Mutations in a minibinder against the bacterial UPF0122 protein GX930_02095

The target is GX930_02095, a bacterial protein of the UPF0122 family. The site takes in its N-terminus, parts of several helices and a short connecting loop.

Target sequence: MIEKLARMAMLYDFYGQLLTAKQQRMMELFYHDDLSLSEIAQEYGISRQAVYDILKRTEKILEGYERKLQLLEKFQEQEKRIARIRELVILTQETRNLDYLSHISAIIQEINELERK

The starting design is a helical minibinder of 93 residues: PEELYDEFYELAKGLKGLTLEEALEVTKAIVEAAKRMGDRDLFRAFIYFEKVFEFAIIEGRELSPEEWDELSDYGQRSSREFKARYEARLAAQ

Here is the predicted structure of the unmutated complex.
Amino acid sequence: MIEKLARMAMLYDFYGQLLTAKQQRMMELFYHDDLSLSEIAQEYGISRQAVYDILKRTEKILEGYERKLQLLEKFQEQEKRIARIRELVILTQETRNLDYLSHISAIIQEINELERK
Amino acid sequence: PEELYDEFYELAKGLKGLTLEEALEVTKAIVEAAKRMGDRDLFRAFIYFEKVFEFAIIEGRELSPEEWDELSDYGQRSSREFKARYEARLAAQ
Repeated sequence: MIEKLARMAMLYDFYGQLLTAKQQRMMELFYHDDLSLSEIAQEYGISRQAVYDILKRTEKILEGYERKLQLLEKFQEQEKRIARIRELVILTQETRNLDYLSHISAIIQEINELERK
Repeated sequence: PEELYDEFYELAKGLKGLTLEEALEVTKAIVEAAKRMGDRDLFRAFIYFEKVFEFAIIEGRELSPEEWDELSDYGQRSSREFKARYEARLAAQ
């Protein structure tokens, strides 16, 4: 539930240029400007149901792009690799065990291979 | 120097005993207070709840007991964390 709102904001960041201007504006008001459905409805002079319907249709469109292109998933996988590198750097500093550096190098190699493919 | 975070903690704890409409009303009050304080952490924590409750009401669905527990626990932990950070800043003056 909490993750679904964050996911939509990220999908909008990746695919928002593919939306109509009206869809872009609604997503920006809701996800970036943090307006509630009630506030958007009041600003546009439409019902909360109408705002909800536009947002849900737009969310389905964004999920469709992600199903085909997977840009968010690929980004999240690389973020996990970078986070693991950060953790290994901290462990190296705390323990002074240089064996962790070989683990970092392996992750960097994996990142480089994924970028080539 | 009121303990506004203690009030937010008790409100978040009580969300599980409310209807969705009541929980939305309480959440809106917390969000408005956070806006007036300029407290971005508190605002971000509770604007999320407002959106969840608005969607559920429009969808005509209830939250599961597990969803209620998750929201209440998050609100309680967030309020205690923000209070501790606020008190630490005051002590460092």

All structures and binding outcomes here are computational estimates, and none has been measured. Every mutation is made in the binder, and each design is compared with the baseline, the best design up to that point.

What does K51→I do in the binder's third helix? It is expected to reduce affinity. The lysine lies against target L5, F30 and D34, donates a hydrogen bond to the F30 backbone and forms a salt bridge with D34. With isoleucine, the binder cannot be placed reliably on the target, plausibly because a hydrocarbon side chain offers none of the polar bonding of lysine's amino group.

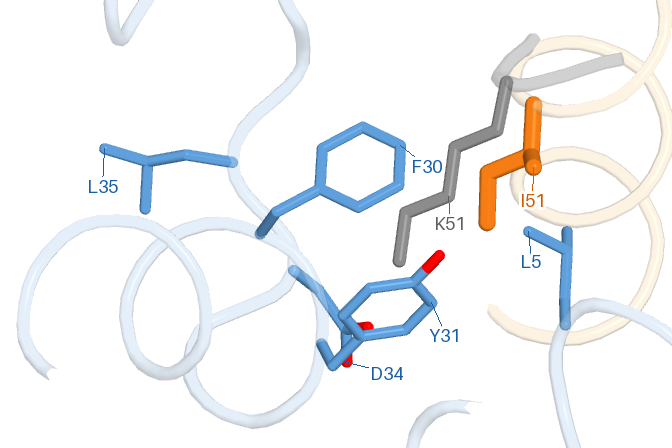
K51→I laid onto the baseline's pose near target L5, F30 and D34, with the old side chain gray, the new one orange and target residues blue. Dashes in these pictures mark polar contacts in a single prediction; the text goes by what most predictions agree on, which may be fewer bonds.

What if K51→I comes with E67→R in the fourth helix? Predicted affinity again falls below the baseline. Besides the lysine, this design gives up a glutamate that rests against target M1, and its placement is uncertain. The arginine does not make up for K51→I, though its own effect is unclear.

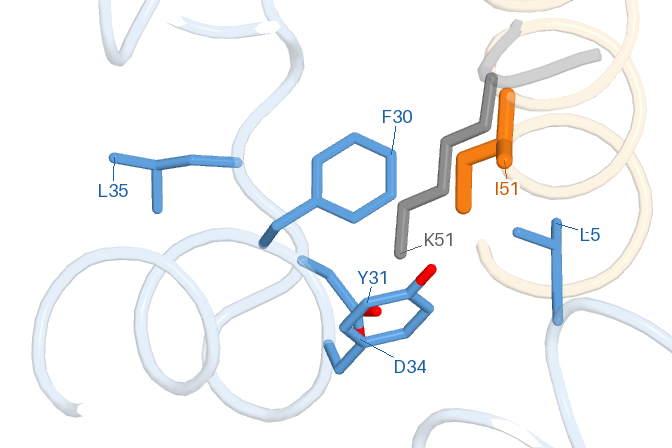
K51→I from the double mutant, laid onto the baseline's pose beside target F30, Y31 and D34.

How does K51→L fare together with E59→N, further along the third helix? The pair is expected to weaken binding. Leucine cannot donate the lysine's hydrogen bond, and the shorter asparagine may not reach target Y52, which binder E59 touches and hydrogen-bonds. No dependable complex emerges, and the blame cannot be divided between the mutations.

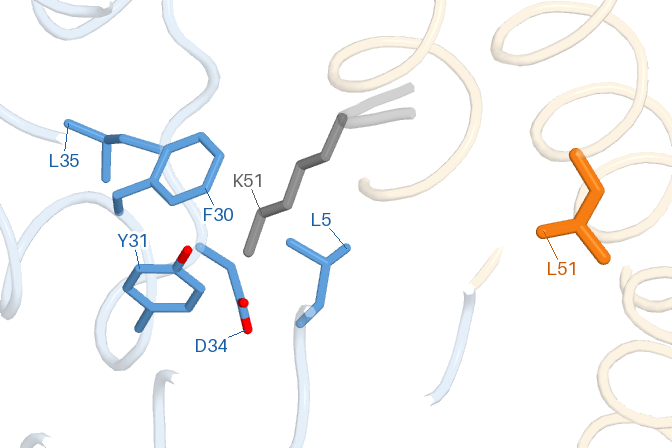
K51→L laid onto the baseline's pose, with target L5, F30 and D34.

What follows from Y48→N in the third helix? This mutation is expected to enhance affinity, and it joins the baseline. The tyrosine touches target L5, whereas the asparagine meets both I2 and L5. Binder F49 also reaches target I2, and binder I58 adds target L37 and Q49. In exchange, the links from binder K35, E50 and E54 to target E39, S36 and the S38 backbone, respectively, are lost. A smaller side chain may let the helix settle closer to the target's N-terminus.

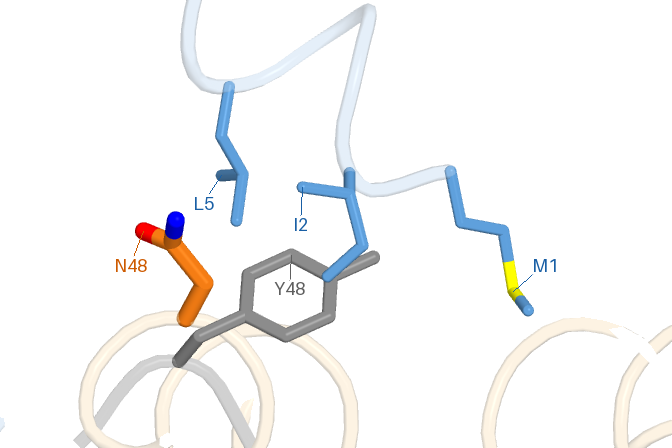
Y48→N beside target M1, I2 and L5.

Does L71→A in the fourth helix make a difference? Expected affinity is about the same, so the baseline keeps leucine. That leucine covers target M1 and I2, while alanine only grazes M1. Binder I58 loses target Q49, but binder F49 picks up M1, which may compensate for the missing bulk.

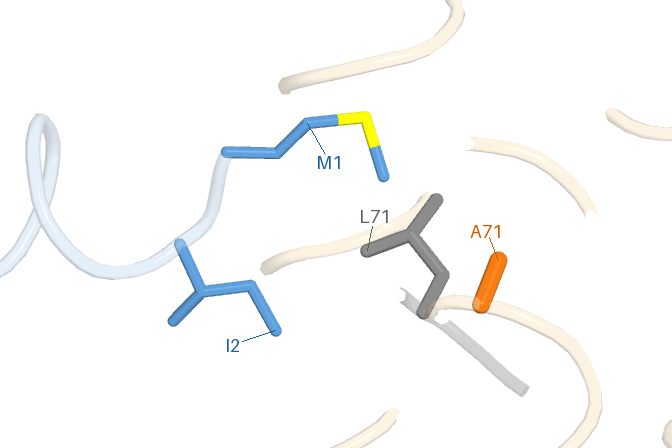
L71→A with target M1 and I2.

What is the effect of L63→K, in the loop between the third and fourth helices? A reduction in affinity is expected. Leucine sits against target M1, but lysine finds no lasting partner, and binder L71 loses its hold on M1 as well. The leucines probably form a nonpolar patch for the methionine that a charged residue disrupts.

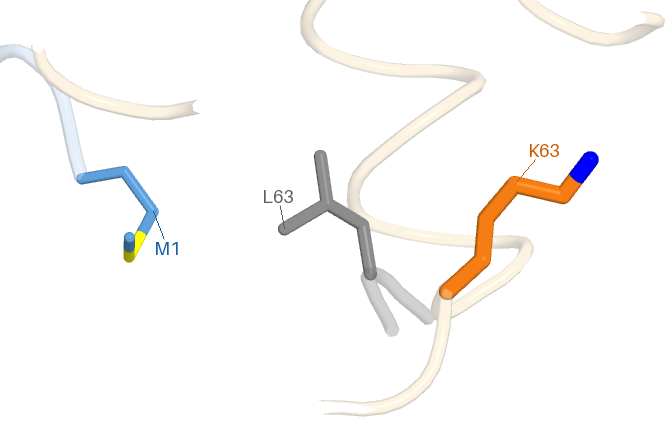
L63→K and target M1.

How does an aromatic ring fare, as in K51→Y? It is expected to reduce affinity sharply. No trustworthy arrangement of the complex is found, so new contacts cannot be read. The rigid ring probably fits poorly where the slender lysine passes target L5 and D34 to bond with the F30 backbone.

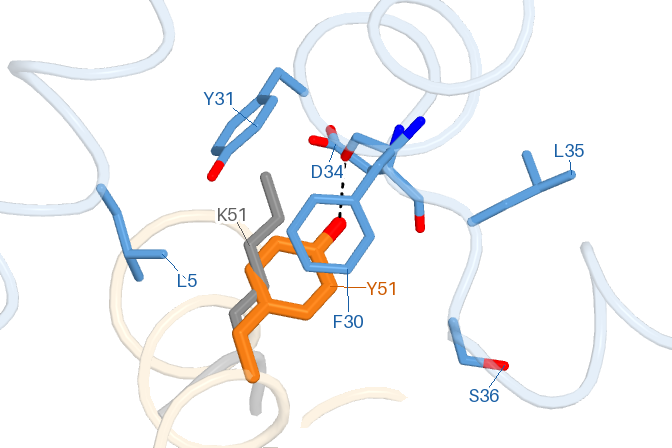
K51→Y among target L5, F30, Y31 and D34.

What happens with F55→L in the third helix and E67→Y in the fourth? Modelled affinity drops. In the baseline, binder F55 nestles among target F30, L37 and Y52, and binder E67 touches target M1. The variant's position on the target is uncertain. Leucine may underfill the hydrophobic patch or tyrosine may crowd M1, and this design cannot separate the two.

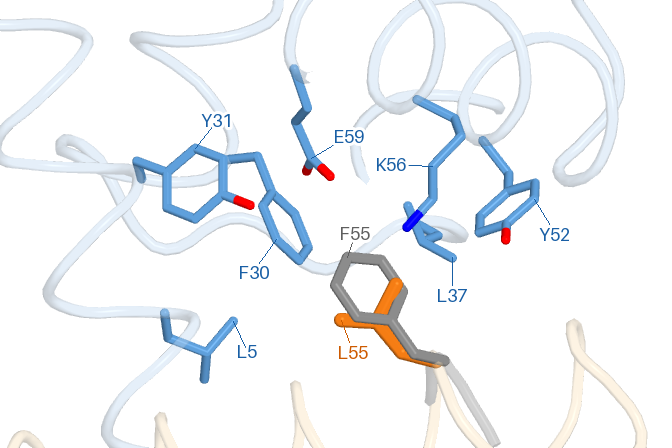
F55→L with target F30, L37, Y52 and K56.

What does E54→V do in the third helix? Weaker binding is predicted. The glutamate lies along target S36 and L37 and accepts a hydrogen bond from the L37 backbone, while valine keeps only nonpolar contact with L37. Binder K51 also loses packing against target D34, as does binder I58 against target L37 and R48. Backbone NH groups are exposed at the start of a helix, where target L37 sits, so a carboxylate probably suits this spot by capping them.

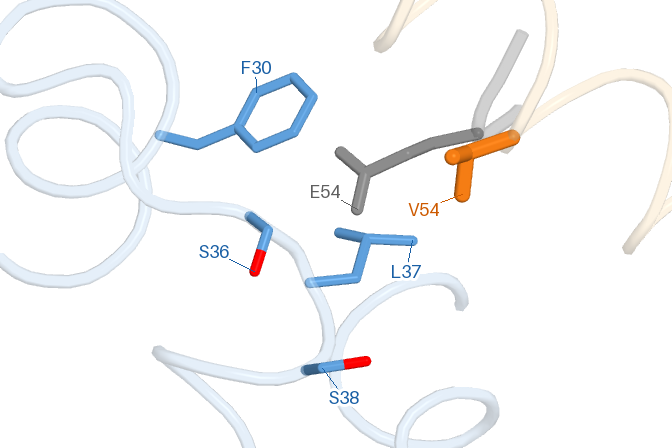
E54→V next to target S36, L37 and S38.

What about N48→D, combined with Q93→R at the binder's C-terminus? Together they are expected to reduce affinity. Aspartate touches target I2 and L5 just as asparagine does, position 93 has no stable contact in either form, and binder E70 gains a hydrogen bond to the backbone of target M1. These contacts do not explain the loss. A charge beside nonpolar residues may be costly, but neither mutation is tested alone.

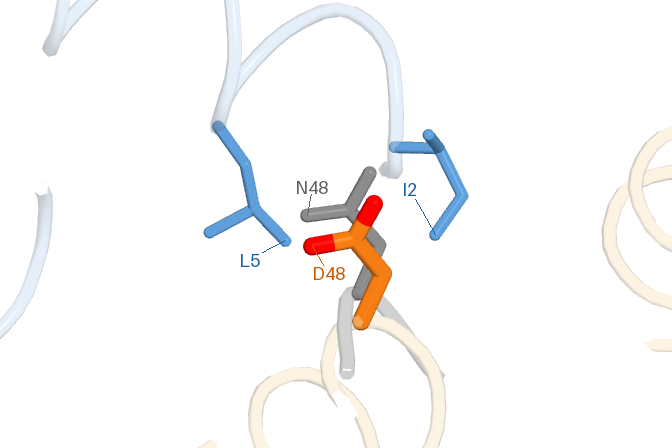
N48→D beside target I2 and L5.

How does the charge reversal R44→E in the third helix turn out? It lowers the expected affinity. Arginine forms a salt bridge with target D34, whereas glutamate puts a negative charge next to that aspartate. Repulsion is the likely cause, and binder I58 also leaves target L37. A regained salt bridge from binder K35 to target E39 and hydrogen bonds from binder E54 to target S38 do not make up the difference.

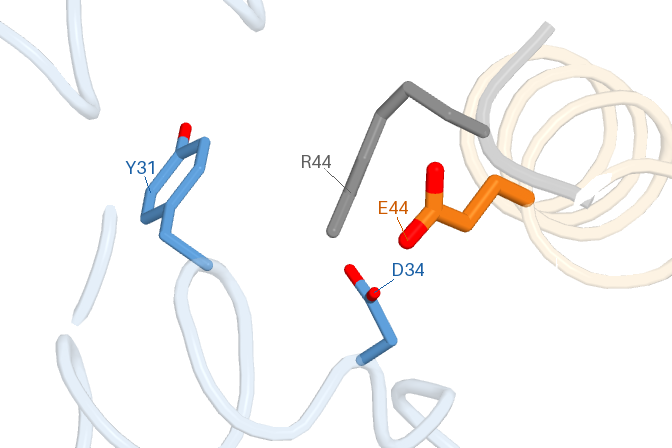
R44→E with target Y31 and D34.

What comes of pairing F55→L with I58→L, one helical turn apart? A large loss of affinity is expected. In the baseline these residues together cover target F30, L37, R48, Q49 and Y52, and with leucines the binder has no reliable placement. Both replacements are still hydrophobic, which suggests that shape matters here, although the share of each is unknown.

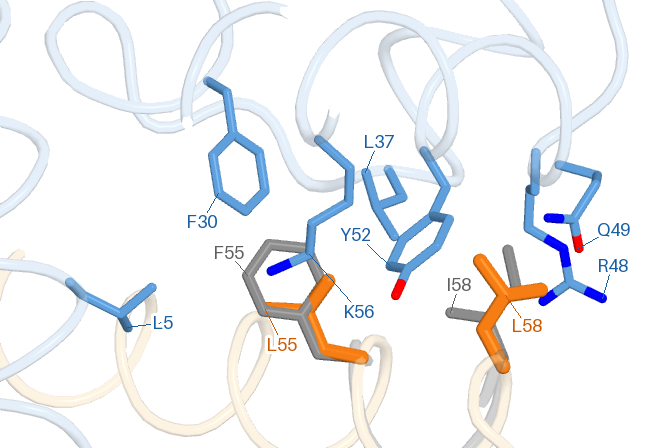
F55→L and I58→L facing target F30, L37, R48, Q49 and Y52.

And I58→F on its own? This is expected to reduce affinity. Phenylalanine meets the same target residues as isoleucine, namely L37, R48, Q49 and Y52, and binder E70 gains a hydrogen bond to the backbone of target M1. The contacts give no clear reason, though the compact, branched isoleucine may simply fit better.

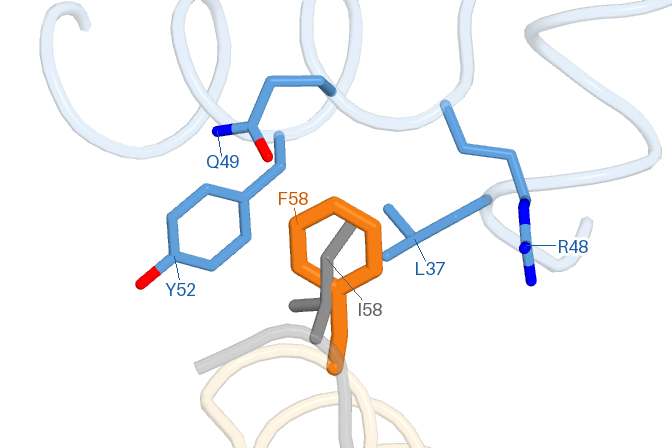
I58→F among target L37, R48, Q49 and Y52.

What does V52→R bring to the third helix? Predicted affinity declines. Arginine keeps valine's contact with target M1 but carries a positive charge close to target K4. Binder E67 loses M1 and binder I58 loses target L37 and Q49, while contacts with target S36, S38 and E39 return. Repulsion and added bulk probably both count against it.

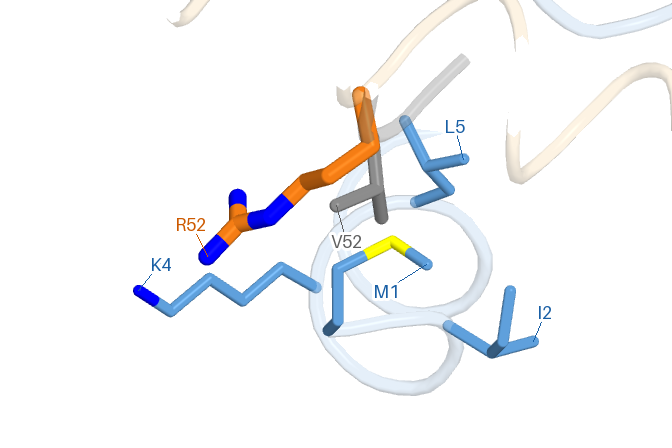
V52→R near target M1, I2, K4 and L5.

How does N48→F compare with the baseline? It is expected to bind less tightly. The ring still touches target I2 and L5, but binder F49, K51 and E54 lose their packing against target I2, L5 and S36, respectively. Binder K28 comes near the like-charged target R48, although binder K35 and E50 regain their starting partners. As with the original tyrosine, a large ring here seems to shift how the helix sits.

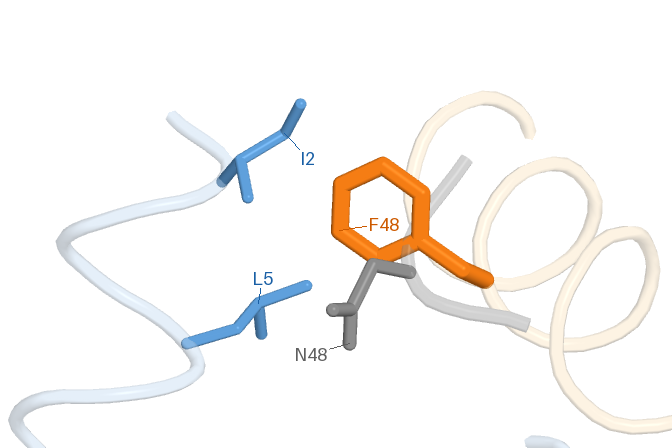
N48→F with target I2 and L5.

What happens at the next position with F49→V? An enhancement in affinity is expected, and valine is carried forward. Phenylalanine rests on target I2, which valine scarcely reaches. Elsewhere, binder E54 gains hydrogen bonds to the backbone and side chain of target S38, and binder K35 pairs with target E39. Binder K51 leaves target L5, and binder I58 leaves target L37. The benefit may be indirect, with less bulk allowing a better seat against the target's polar groups.

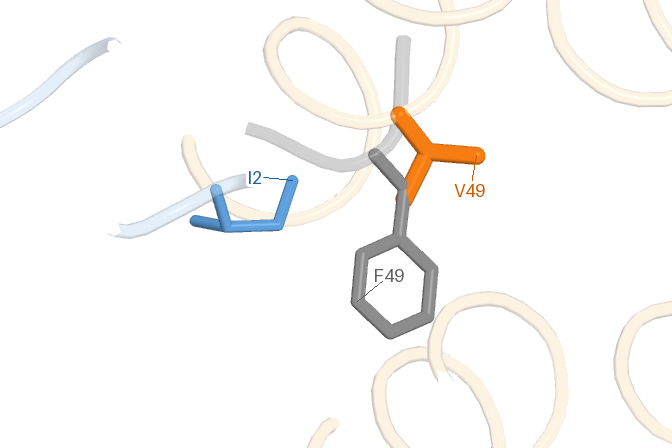
F49→V beside target I2.

What results from L24→A in the second helix with I47→R in the third? The pair is expected to enhance affinity, and both enter the baseline. Isoleucine only touches target D34. Arginine lies along D34 and S36, hydrogen-bonds to the D34 backbone and forms a salt bridge with target E39, while binder R44 adds packing against D34. The salt bridges from binder K35 to target E39 and from binder K51 to target D34 disappear, and binder E32 comes close to the like-charged E39. Position 24 has no lasting target contact before or after, so the visible gains center on the arginine, but neither mutation's contribution is isolated.

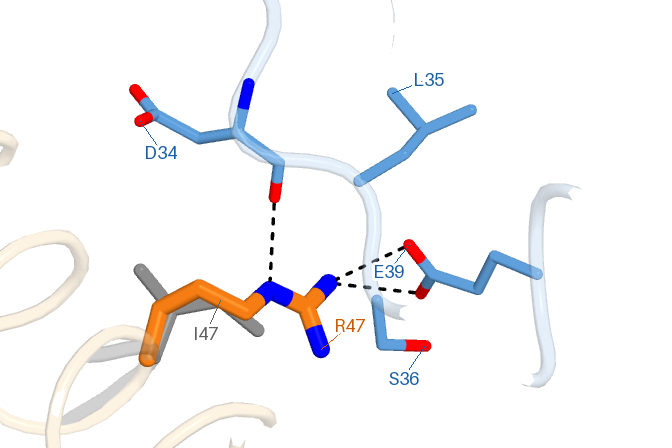
I47→R with target D34, L35, S36 and E39.

What is the consequence of F55→D? Expected affinity falls steeply. In this baseline, phenylalanine contacts target F30, L37, Y52 and K56. Aspartate retains Y52 and forms a salt bridge with K56 but abandons F30 and L37, and binder E54 loses its packing against target S36. The new charge pair appears to be a poor trade for burying a hydrophobic surface.

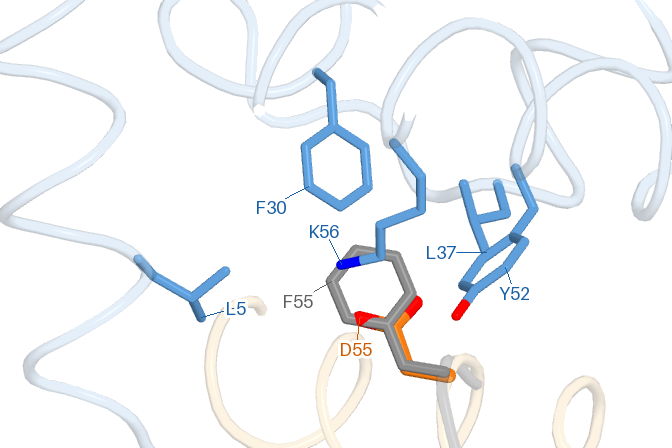
F55→D facing target F30, L37, Y52 and K56.

How does R61→I fare in the loop after the third helix? It is expected to reduce affinity. Arginine only brushes target M1, and isoleucine makes no consistent contact, so the interface says little about why. A branched, nonpolar residue may suit the loop itself less well.

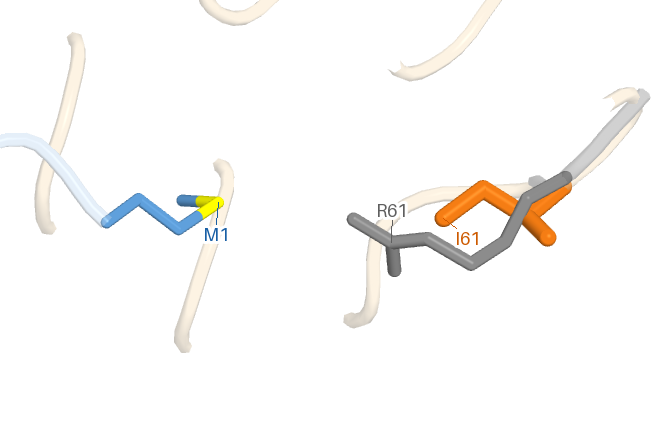
R61→I and target M1.

The best design overall carries L24→A, I47→R, Y48→N and F49→V. It is predicted to bind far better than the starting design, and its interface is modelled with confidence.

Its sequence is: PEELYDEFYELAKGLKGLTLEEAAEVTKAIVEAAKRMGDRDLFRAFRNVEKVFEFAIIEGRELSPEEWDELSDYGQRSSREFKARYEARLAAQ

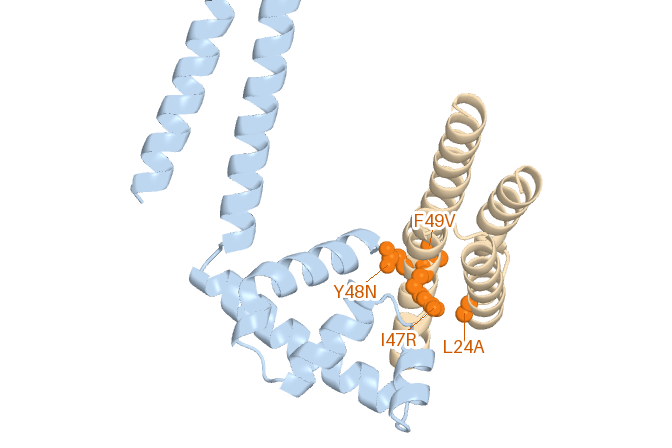
The whole final complex, with the target pale blue, the binder pale orange and the side chains that differ from the start as orange spheres.

For this target, the predictions favor an interface carried by the binder's third helix. Its hydrophobic center is binder F55, an aromatic ring against target F30, L37 and Y52, supported by the branched I58 against target R48 and Y52. Around it, polar side chains bond to the target's backbone: binder K51 to F30, binder E54 to L37 and S38, and binder R47 to D34. Positive charges at binder positions 44 and 47 complement the target's acidic D34 and E39. Near the target's N-terminus, the favored binder residues are a small, neutral asparagine at 48, valines at 49 and 52, and the loop's R61 and L63, while position 71 tolerates alanine.

The predictions disfavor nonpolar or aromatic replacements for binder K51, valine in place of E54, negative charge at 44 or 55, and aromatic bulk at 48, 49 or 58. They also argue against long, positively charged side chains at binder positions 52 and 63, where the target's M1 appears to prefer nonpolar neighbors.